An aspartate on a β-strand, with an isoleucine two residues along, puts a negative charge right beside a greasy patch on this target, a carboxypeptidase regulatory-like domain-containing protein from Adhaeretor mobilis. All structures and binding outcomes here were predicted by a model, and none was measured experimentally.

Target sequence: MSLRTLLFCALGCVAPLGGCADENAVGRFAVSGTVAYDGQQITNGTIDLIPANGFDGKSAGAKIIDGRYEIPQLEGPEQGPYLVMIVANRPSGKRVPADEGSSELVDVPEQYIPSIYNDRTTLKAEISGDRDDLNFDLEKPKQTRRRR

Starting minibinder: SKAFEELYELLKDIAVGKYSYGALVNLPKVKKIVKKYGLSEEEAEKVLRDVKHKIAREVLQKQ

Predicted structure:
Amino acid sequence: MSLRTLLFCALGCVAPLGGCADENAVGRFAVSGTVAYDGQQITNGTIDLIPANGFDGKSAGAKIIDGRYEIPQLEGPEQGPYLVMIVANRPSGKRVPADEGSSELVDVPEQYIPSIYNDRTTLKAEISGDRDDLNFDLEKPKQTRRRR
Amino acid sequence: SKAFEELYELLKDIAVGKYSYGALVNLPKVKKIVKKYGLSEEEAEKVLRDVKHKIAREVLQKQ
């Protein structure tokens, strides 16, 4: 059977002609950048991109390693508004059994990033394509004191 | 998956902003579930990320 195209059977080519196919690829974008807190790299943490309210997109996220994160395209966010959650852990100095009934003790990690950057996040990102410069320099919240 | 469902039920009431993925995998109850279903490190990471994202979406959409 010849597949060279039948004259009136060009119906099989109803897909748009030209280069529009590339514009309909996976619809997800590669996103990377740096993350710091109080002027210091987050050496071990997680960044997550969560669709903002009213946006039906896919969530994405990555580990933060030595101040950097990378989300590959196939796991990346879609075009649209996102909320950003950032958490990080460090040793707390408190030790507990590694497993139920274990004699091995391990450190209980301490989460040290303020809740305004995760559970109550104020961080936002608008995704419109691949980018390698989605950076977050998180500030330590000021301790509010009354005068004097 | 059954691992996803069990991890979701375990974690849905724990503050999602308390643990990075690295901290989650070291929780004793999480380790039990990972072992129960024979998940590789890569499989456990993927499932926990998916669970964390579902919970985060629920938490943030509440405002």
């Amino acid at each position: 059977m010849s597949l060279r195209t039948l004259l009136f059977c060009a119906l099989g080519c109803v897909a748009p002609l030209g280069g529009c196919a590339d514009e309909n690829a996976v619809g997800r974008f590669a996103v990377s950048g740096t993350v710091a807190y109080d002027g210091q790299q987050i050496t071990n943490g997680t960044i997550d991109l969560i669709p903002a309210n009213g946006f039906d997109g896919k969530s994405a996220g990555a580990k933060i390693i030595d101040g950097r994160y990378e989300i590959p395209q196939l796991e990346g966010p879609e075009q649209g508004p996102y909320l950003v959650m950032i958490v990080a852990n460090r040793p707390s100095g408190k030790r507990v059994p590694a497993d139920e009934g274990s004699s091995e003790l391990v450190d209980v990690p301490e989460q040290y990033i303020p809740s305004i950057y995760n559970d109550r996040t104020t961080l936002k990102a608008e995704i419109s394509g691949d980018r390698d410069d989605l950076n977050f320099d998180l500030e330590k919240p000021k301790q509010t004191r009354r005068r004097r | 998956s059954k691992a996803f469902e069990e991890l979701y039920e375990l974690l849905k009431d724990i503050a999602v902003g308390k643990y990075s993925y690295g901290a989650l995998v070291n929780l004793p109850k999480v380790k039990k579930i990972v072992k129960k279903y024979g998940l590789s490190e890569e499989e456990a990471e993927k499932v926990l990320r998916d669970v964390k994202h579902k919970i985060a979406r629920e938490v943030l959409q509440k405002q």

The 63-residue binder laid helix 4 across target D48 and I50, while a loop reached target N89, Q111 and D119. Each mutant was built on and compared with the template, meaning the best design so far.

## Mutant 1: K31S, H53K

With K31S and H53K, predicted affinity fell sharply. Binder H53 had hydrogen-bonded to target D48 and rested against I50, S59 and A60, whereas binder K31 was peripheral. Losing the histidine was the likelier cause, but the model could not place this mutant reliably.

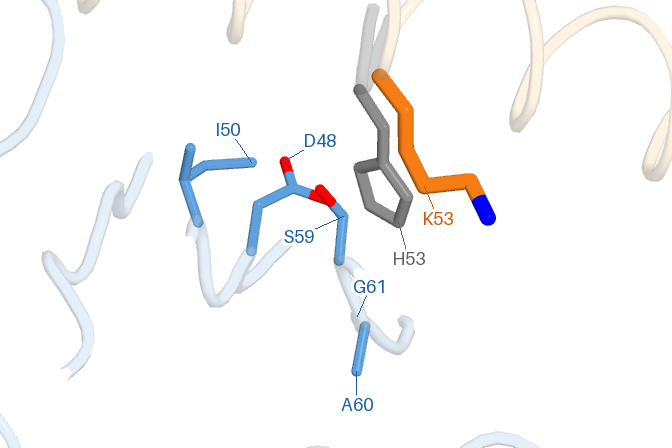
H53K near target D48, I50, S59 and A60, with the old side chain gray, the new one orange and target residues blue. Here and below, any dashes link polar atoms that lie close in one sampled model; the discussion ignores those that don't recur across predictions.

## Mutant 2: G17S, K18T

G17S with K18T ranked about level with the template. Serine kept the glycine's backbone hydrogen bonds to target Q111 and D119 and added a side-chain bond to D119, without evident benefit. Binder position 18 stayed marginal, and neither swap was kept.

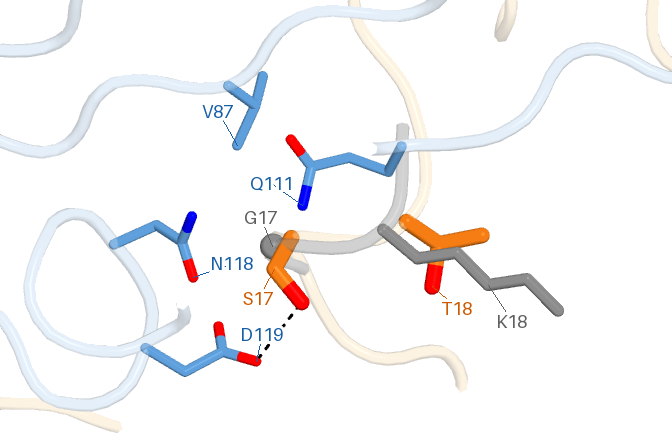
G17S and K18T beside target Q111, N118 and D119.

## Mutant 3: H53N, A56Q

The H53N and A56Q mutant was expected to be a weaker binder. The shorter asparagine lost the histidine's contacts with target D48 and A60. Glutamine reached the backbone of target D119, but the pose shifted and binder S20 and Y21 lost backbone bonds. Either swap could have been responsible.

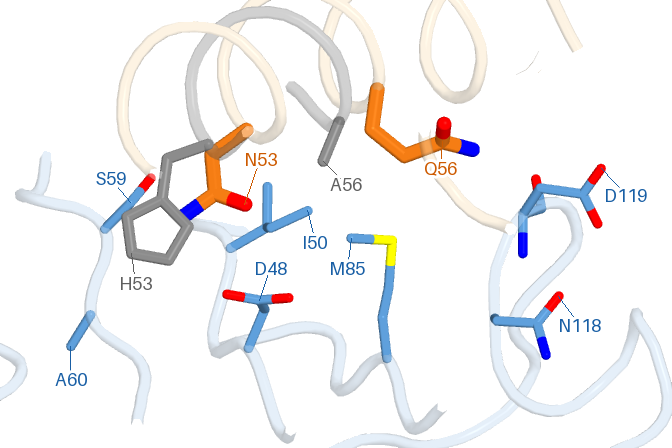
H53N and A56Q with target D48, I50, M85 and D119.

## Mutant 4: G17N, L60Y

Combining G17N and L60Y lowered predicted affinity. Asparagine gave up the loop's backbone bonds to target Q111 and D119. Tyrosine still covered target I50, L83 and M85, but traded the leucine's T121 contact for backbone bonds to N118 and D119. I suspect the lost loop bonds, though neither swap was tried alone.

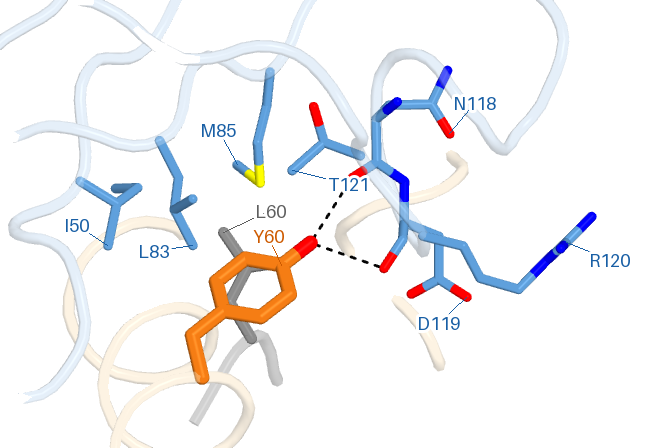
L60Y among target I50, L83, M85 and T121.

## Mutant 5: V16P

V16P ranked higher and became the template. Valine had only grazed target M85 and D119, while proline packed against both, and binder Y19 gained contact with target P109. Proline restricts the backbone, so it may have held the loop in a shape suited to this surface.

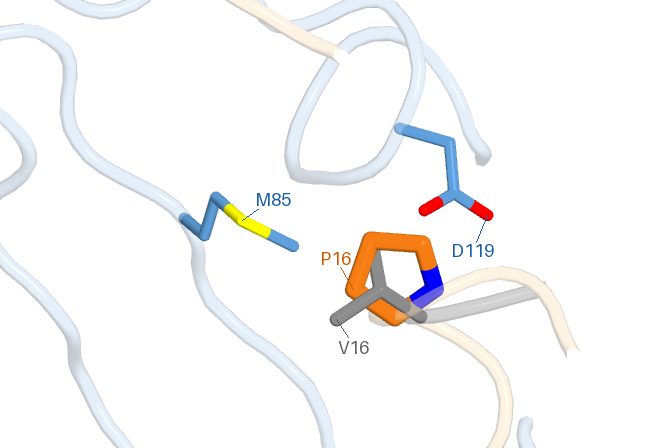
V16P beside target M85 and D119.

## Mutant 6: A15S, Q61A

A15S plus Q61A left predicted affinity essentially unchanged. Serine gained a hydrogen bond to target D119, while alanine dropped the glutamine's bonds to the backbone of target P51 and A52. The effects may have cancelled or both been small, and the template stayed.

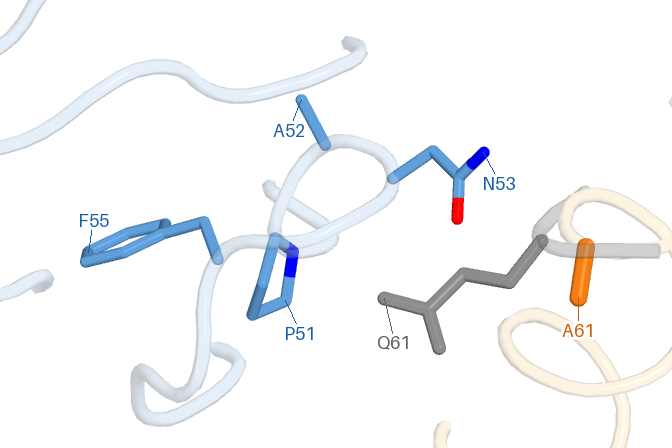
Q61A near target P51, A52 and N53.

## Mutant 7: K52R, Q61H

K52R with Q61H was more likely to bind, by the model, and both were carried forward. Arginine kept the salt bridge to target D48, though not the lysine's bond to T46. Histidine held the target P51 backbone, let go of A52 and leaned on N53. Arginine's flat, charged tip suits a carboxylate, but the credit could not be divided.

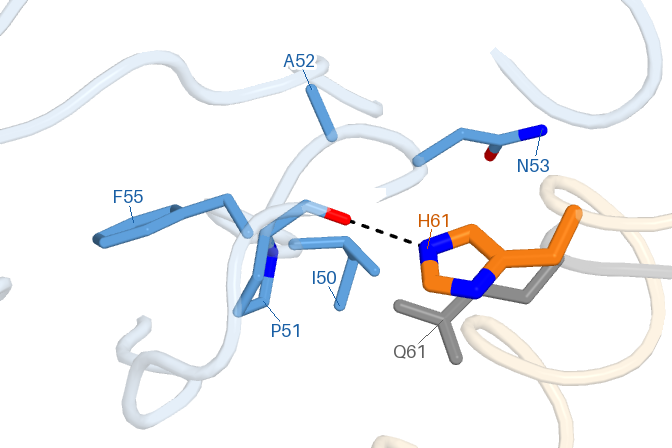
Q61H near target P51, A52 and N53.

## Mutant 8: K31Q, R52Y

The pair K31Q and R52Y ranked far lower. Binder position 31 had no stable contact before or after. Tyrosine lay against target D48 and M85 but could not replace the arginine's salt bridge, which probably explained the drop.

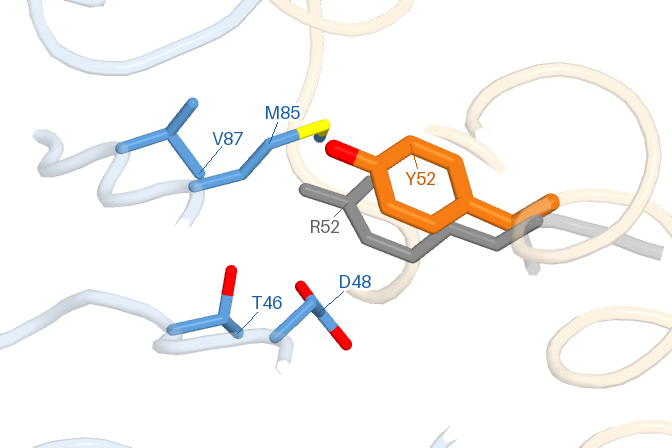
R52Y with target T46, D48, M85 and V87.

## Mutant 9: L24F

L24F was expected to bind more weakly. Neither side chain made lasting contact with the target, so the contacts offered no explanation. The larger ring may have disturbed the binder's own packing around helix 2.

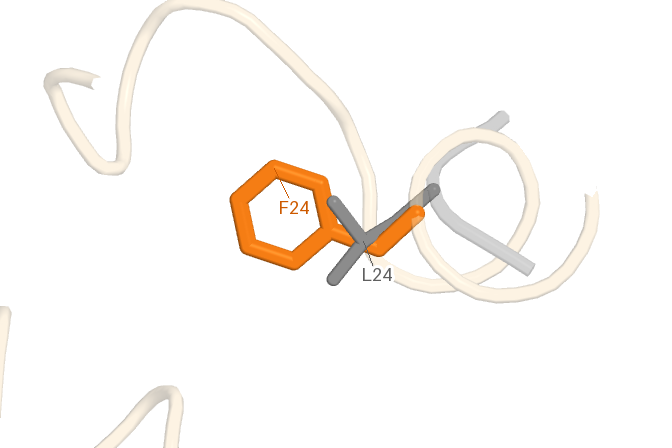
L24F, with no target residue close enough to draw.

## Mutant 10: H53M

Predicted affinity fell with H53M. Methionine lay along target S59, A60 and G61, but lost I50 and the hydrogen bond to D48. This lone swap suggested that histidine's compact ring mattered because it could bond to the aspartate and pack on the isoleucine at once.

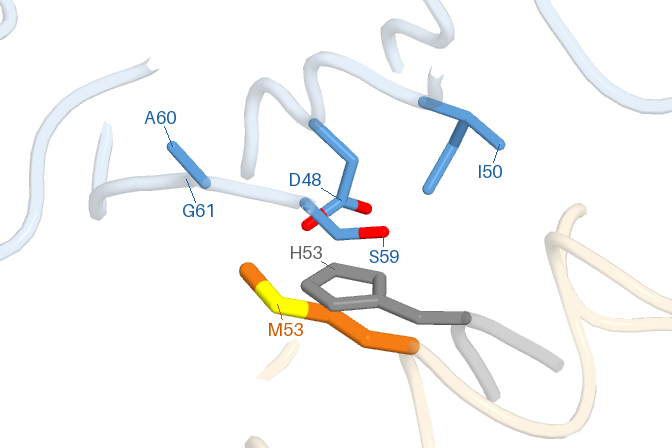
H53M with target D48, I50, S59, A60 and G61.

## Mutant 11: A15P, S20D

A15P and S20D raised predicted affinity, giving a new template. Proline, like the alanine, only brushed target D119. Aspartate kept the serine's backbone bond to target N89 and contact with G45, bonded to the N89 backbone through its side chain, and added packing on V87, A88 and N89. A carboxylate is a good acceptor for a backbone NH, although loop stiffening by proline may also have helped.

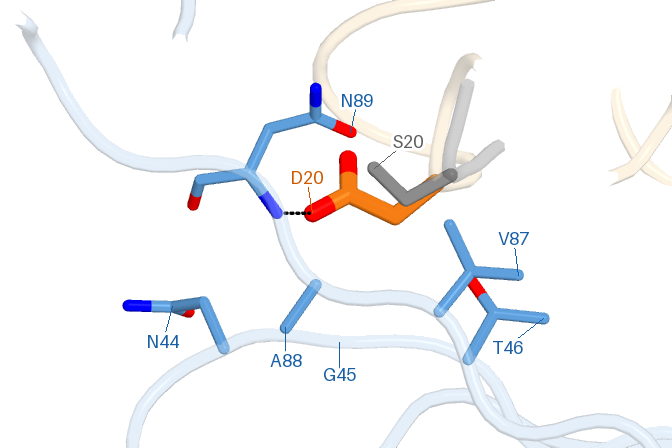
S20D with target G45, V87, A88 and N89.

## Mutant 12: Y21F

Y21F made no real difference to the ranking and was not kept. Phenylalanine preserved the backbone bond and packing with target T46 but lost K63, so the tyrosine hydroxyl appeared dispensable.

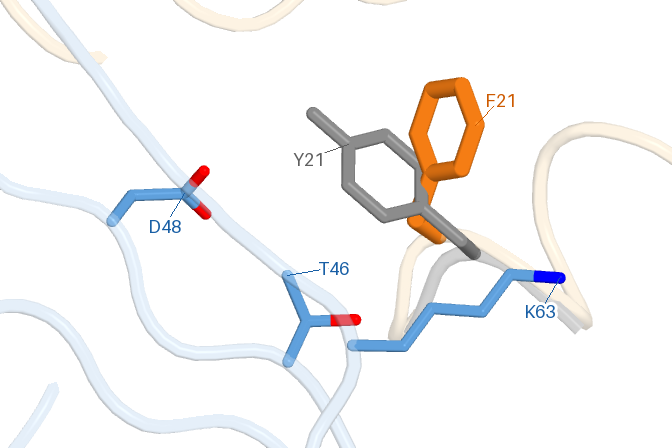
Y21F near target T46, D48 and K63.

## Mutant 13: K18F

By the model, K18F was less likely to bind. The lysine's backbone had by now been bonding to target N89, whereas phenylalanine only skimmed Q111 and D119. Binder D20 also lost its backbone bond to N89 and its packing on G45 and A88, suggesting that the bulky ring unsettled the loop.

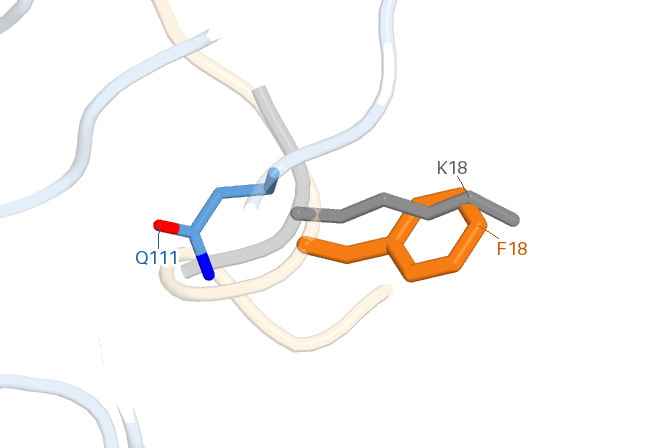
K18F near target Q111.

## Mutant 14: P15H, A23Q

Together, P15H and A23Q ranked lower. Histidine gained a hydrogen bond to target D119, and glutamine replaced the alanine's packing on target N89 with another. However, binder K18 lost its backbone bond to N89, and D20 slipped off target G45 and A88. The new bonds seemed to come at the expense of the loop's fit.

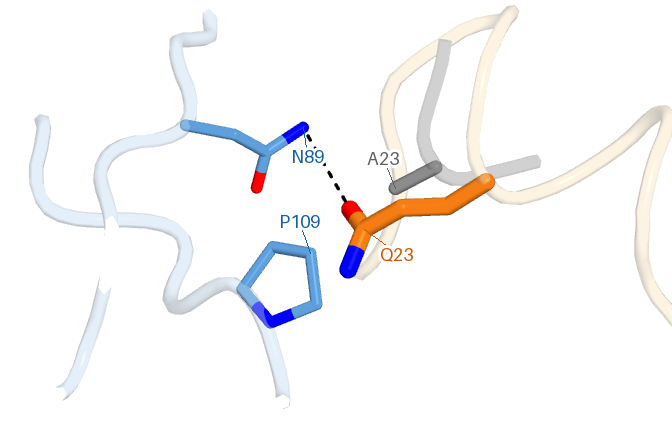
A23Q near target N89 and P109.

## Mutant 15: P16Q, R49Q

P16Q with R49Q was expected to be a much weaker binder. Glutamine 16 still touched target M85 and gained a backbone bond to D119, but lacked proline's rigidity. Glutamine 49 exchanged a salt bridge with target E75 for a bond to the G61 backbone. The earlier gain from V16P made the lost proline a plausible cause, though not an isolated one.

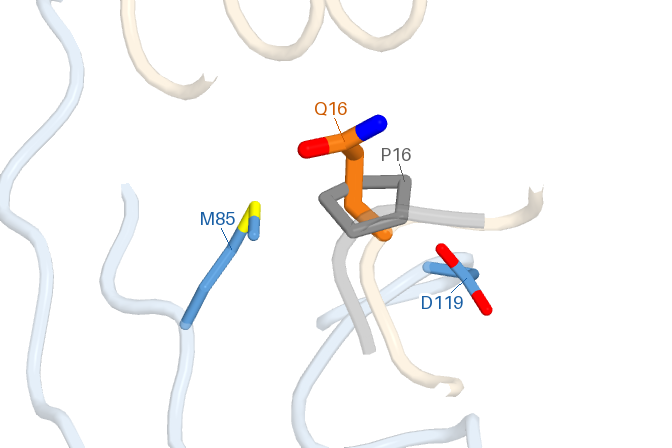
P16Q beside target M85 and D119.

## Mutant 16: R52Y

R52Y alone sent predicted affinity steeply down. The salt bridge to target D48 again gave way to simple packing, and binder K18 and D20 lost contacts too. This swap therefore needed no help from K31Q to do damage, probably because D48 favored a positive partner.

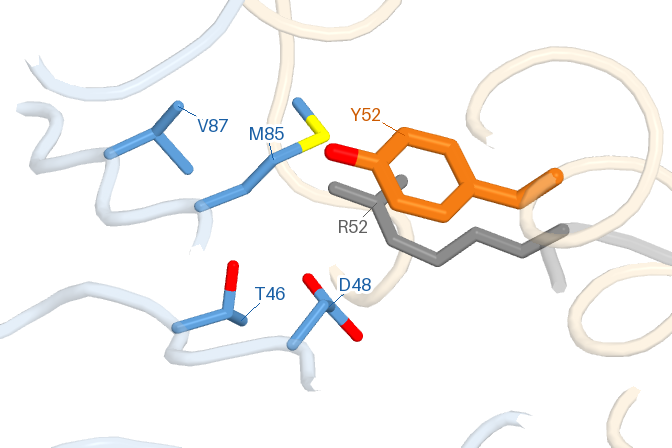
R52Y with target T46, D48, M85 and V87.

## Mutant 17: R49H

R49H ranked roughly the same as the template and was not adopted. Histidine made no consistent target contact, so the arginine's salt bridge to target E75 apparently contributed little. That pointed further toward P16Q as the main problem in mutant 15.

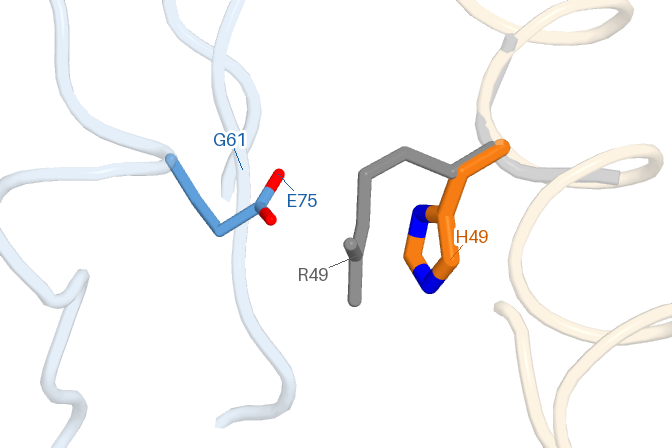
R49H near target G61 and E75.

## What this target wants

The best design was mutant 11, carrying A15P, V16P, S20D, K52R and Q61H. It ranked far higher than the start, with a confidently predicted interface.

Final sequence: SKAFEELYELLKDIPPGKYDYGALVNLPKVKKIVKKYGLSEEEAEKVLRDVRHKIAREVLHKQ

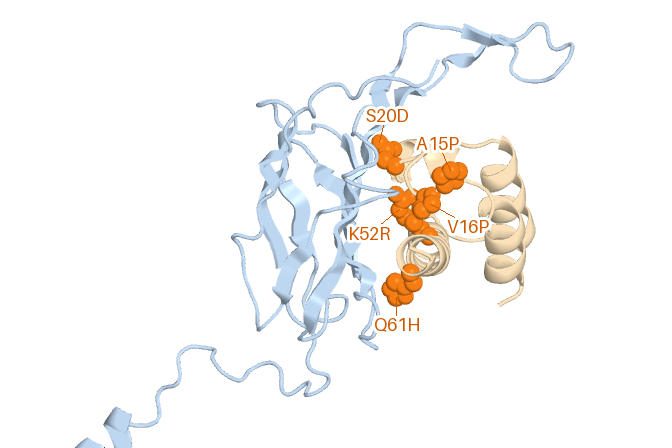
The final complex, with the target pale blue, the binder pale orange and side chains changed from the start as orange spheres.

On helix 4, the predictions favored a positive side chain at binder position 52 and histidine at 53, both engaging target D48. Binder A56, R57 and L60 covered target I50, with the leucine extending over L83 and M85. Binder H61 bonded to the target P51 backbone, though its own contribution was never isolated.

In the loop, they favored proline at 16 against target M85, and proline at 15 paired with aspartate at 20 beside target N89. Position 17 worked as glycine or serine, both keeping backbone bonds to target Q111 and D119. Just beyond, either tyrosine or phenylalanine served at 21, against target T46.

By these predictions, avoid tyrosine at binder position 52, replacing H53, and phenylalanine at 18 or 24. Extra hydrogen bonds to target D119 never accompanied a higher ranking, and were a poor trade when the loop loosened around target N89.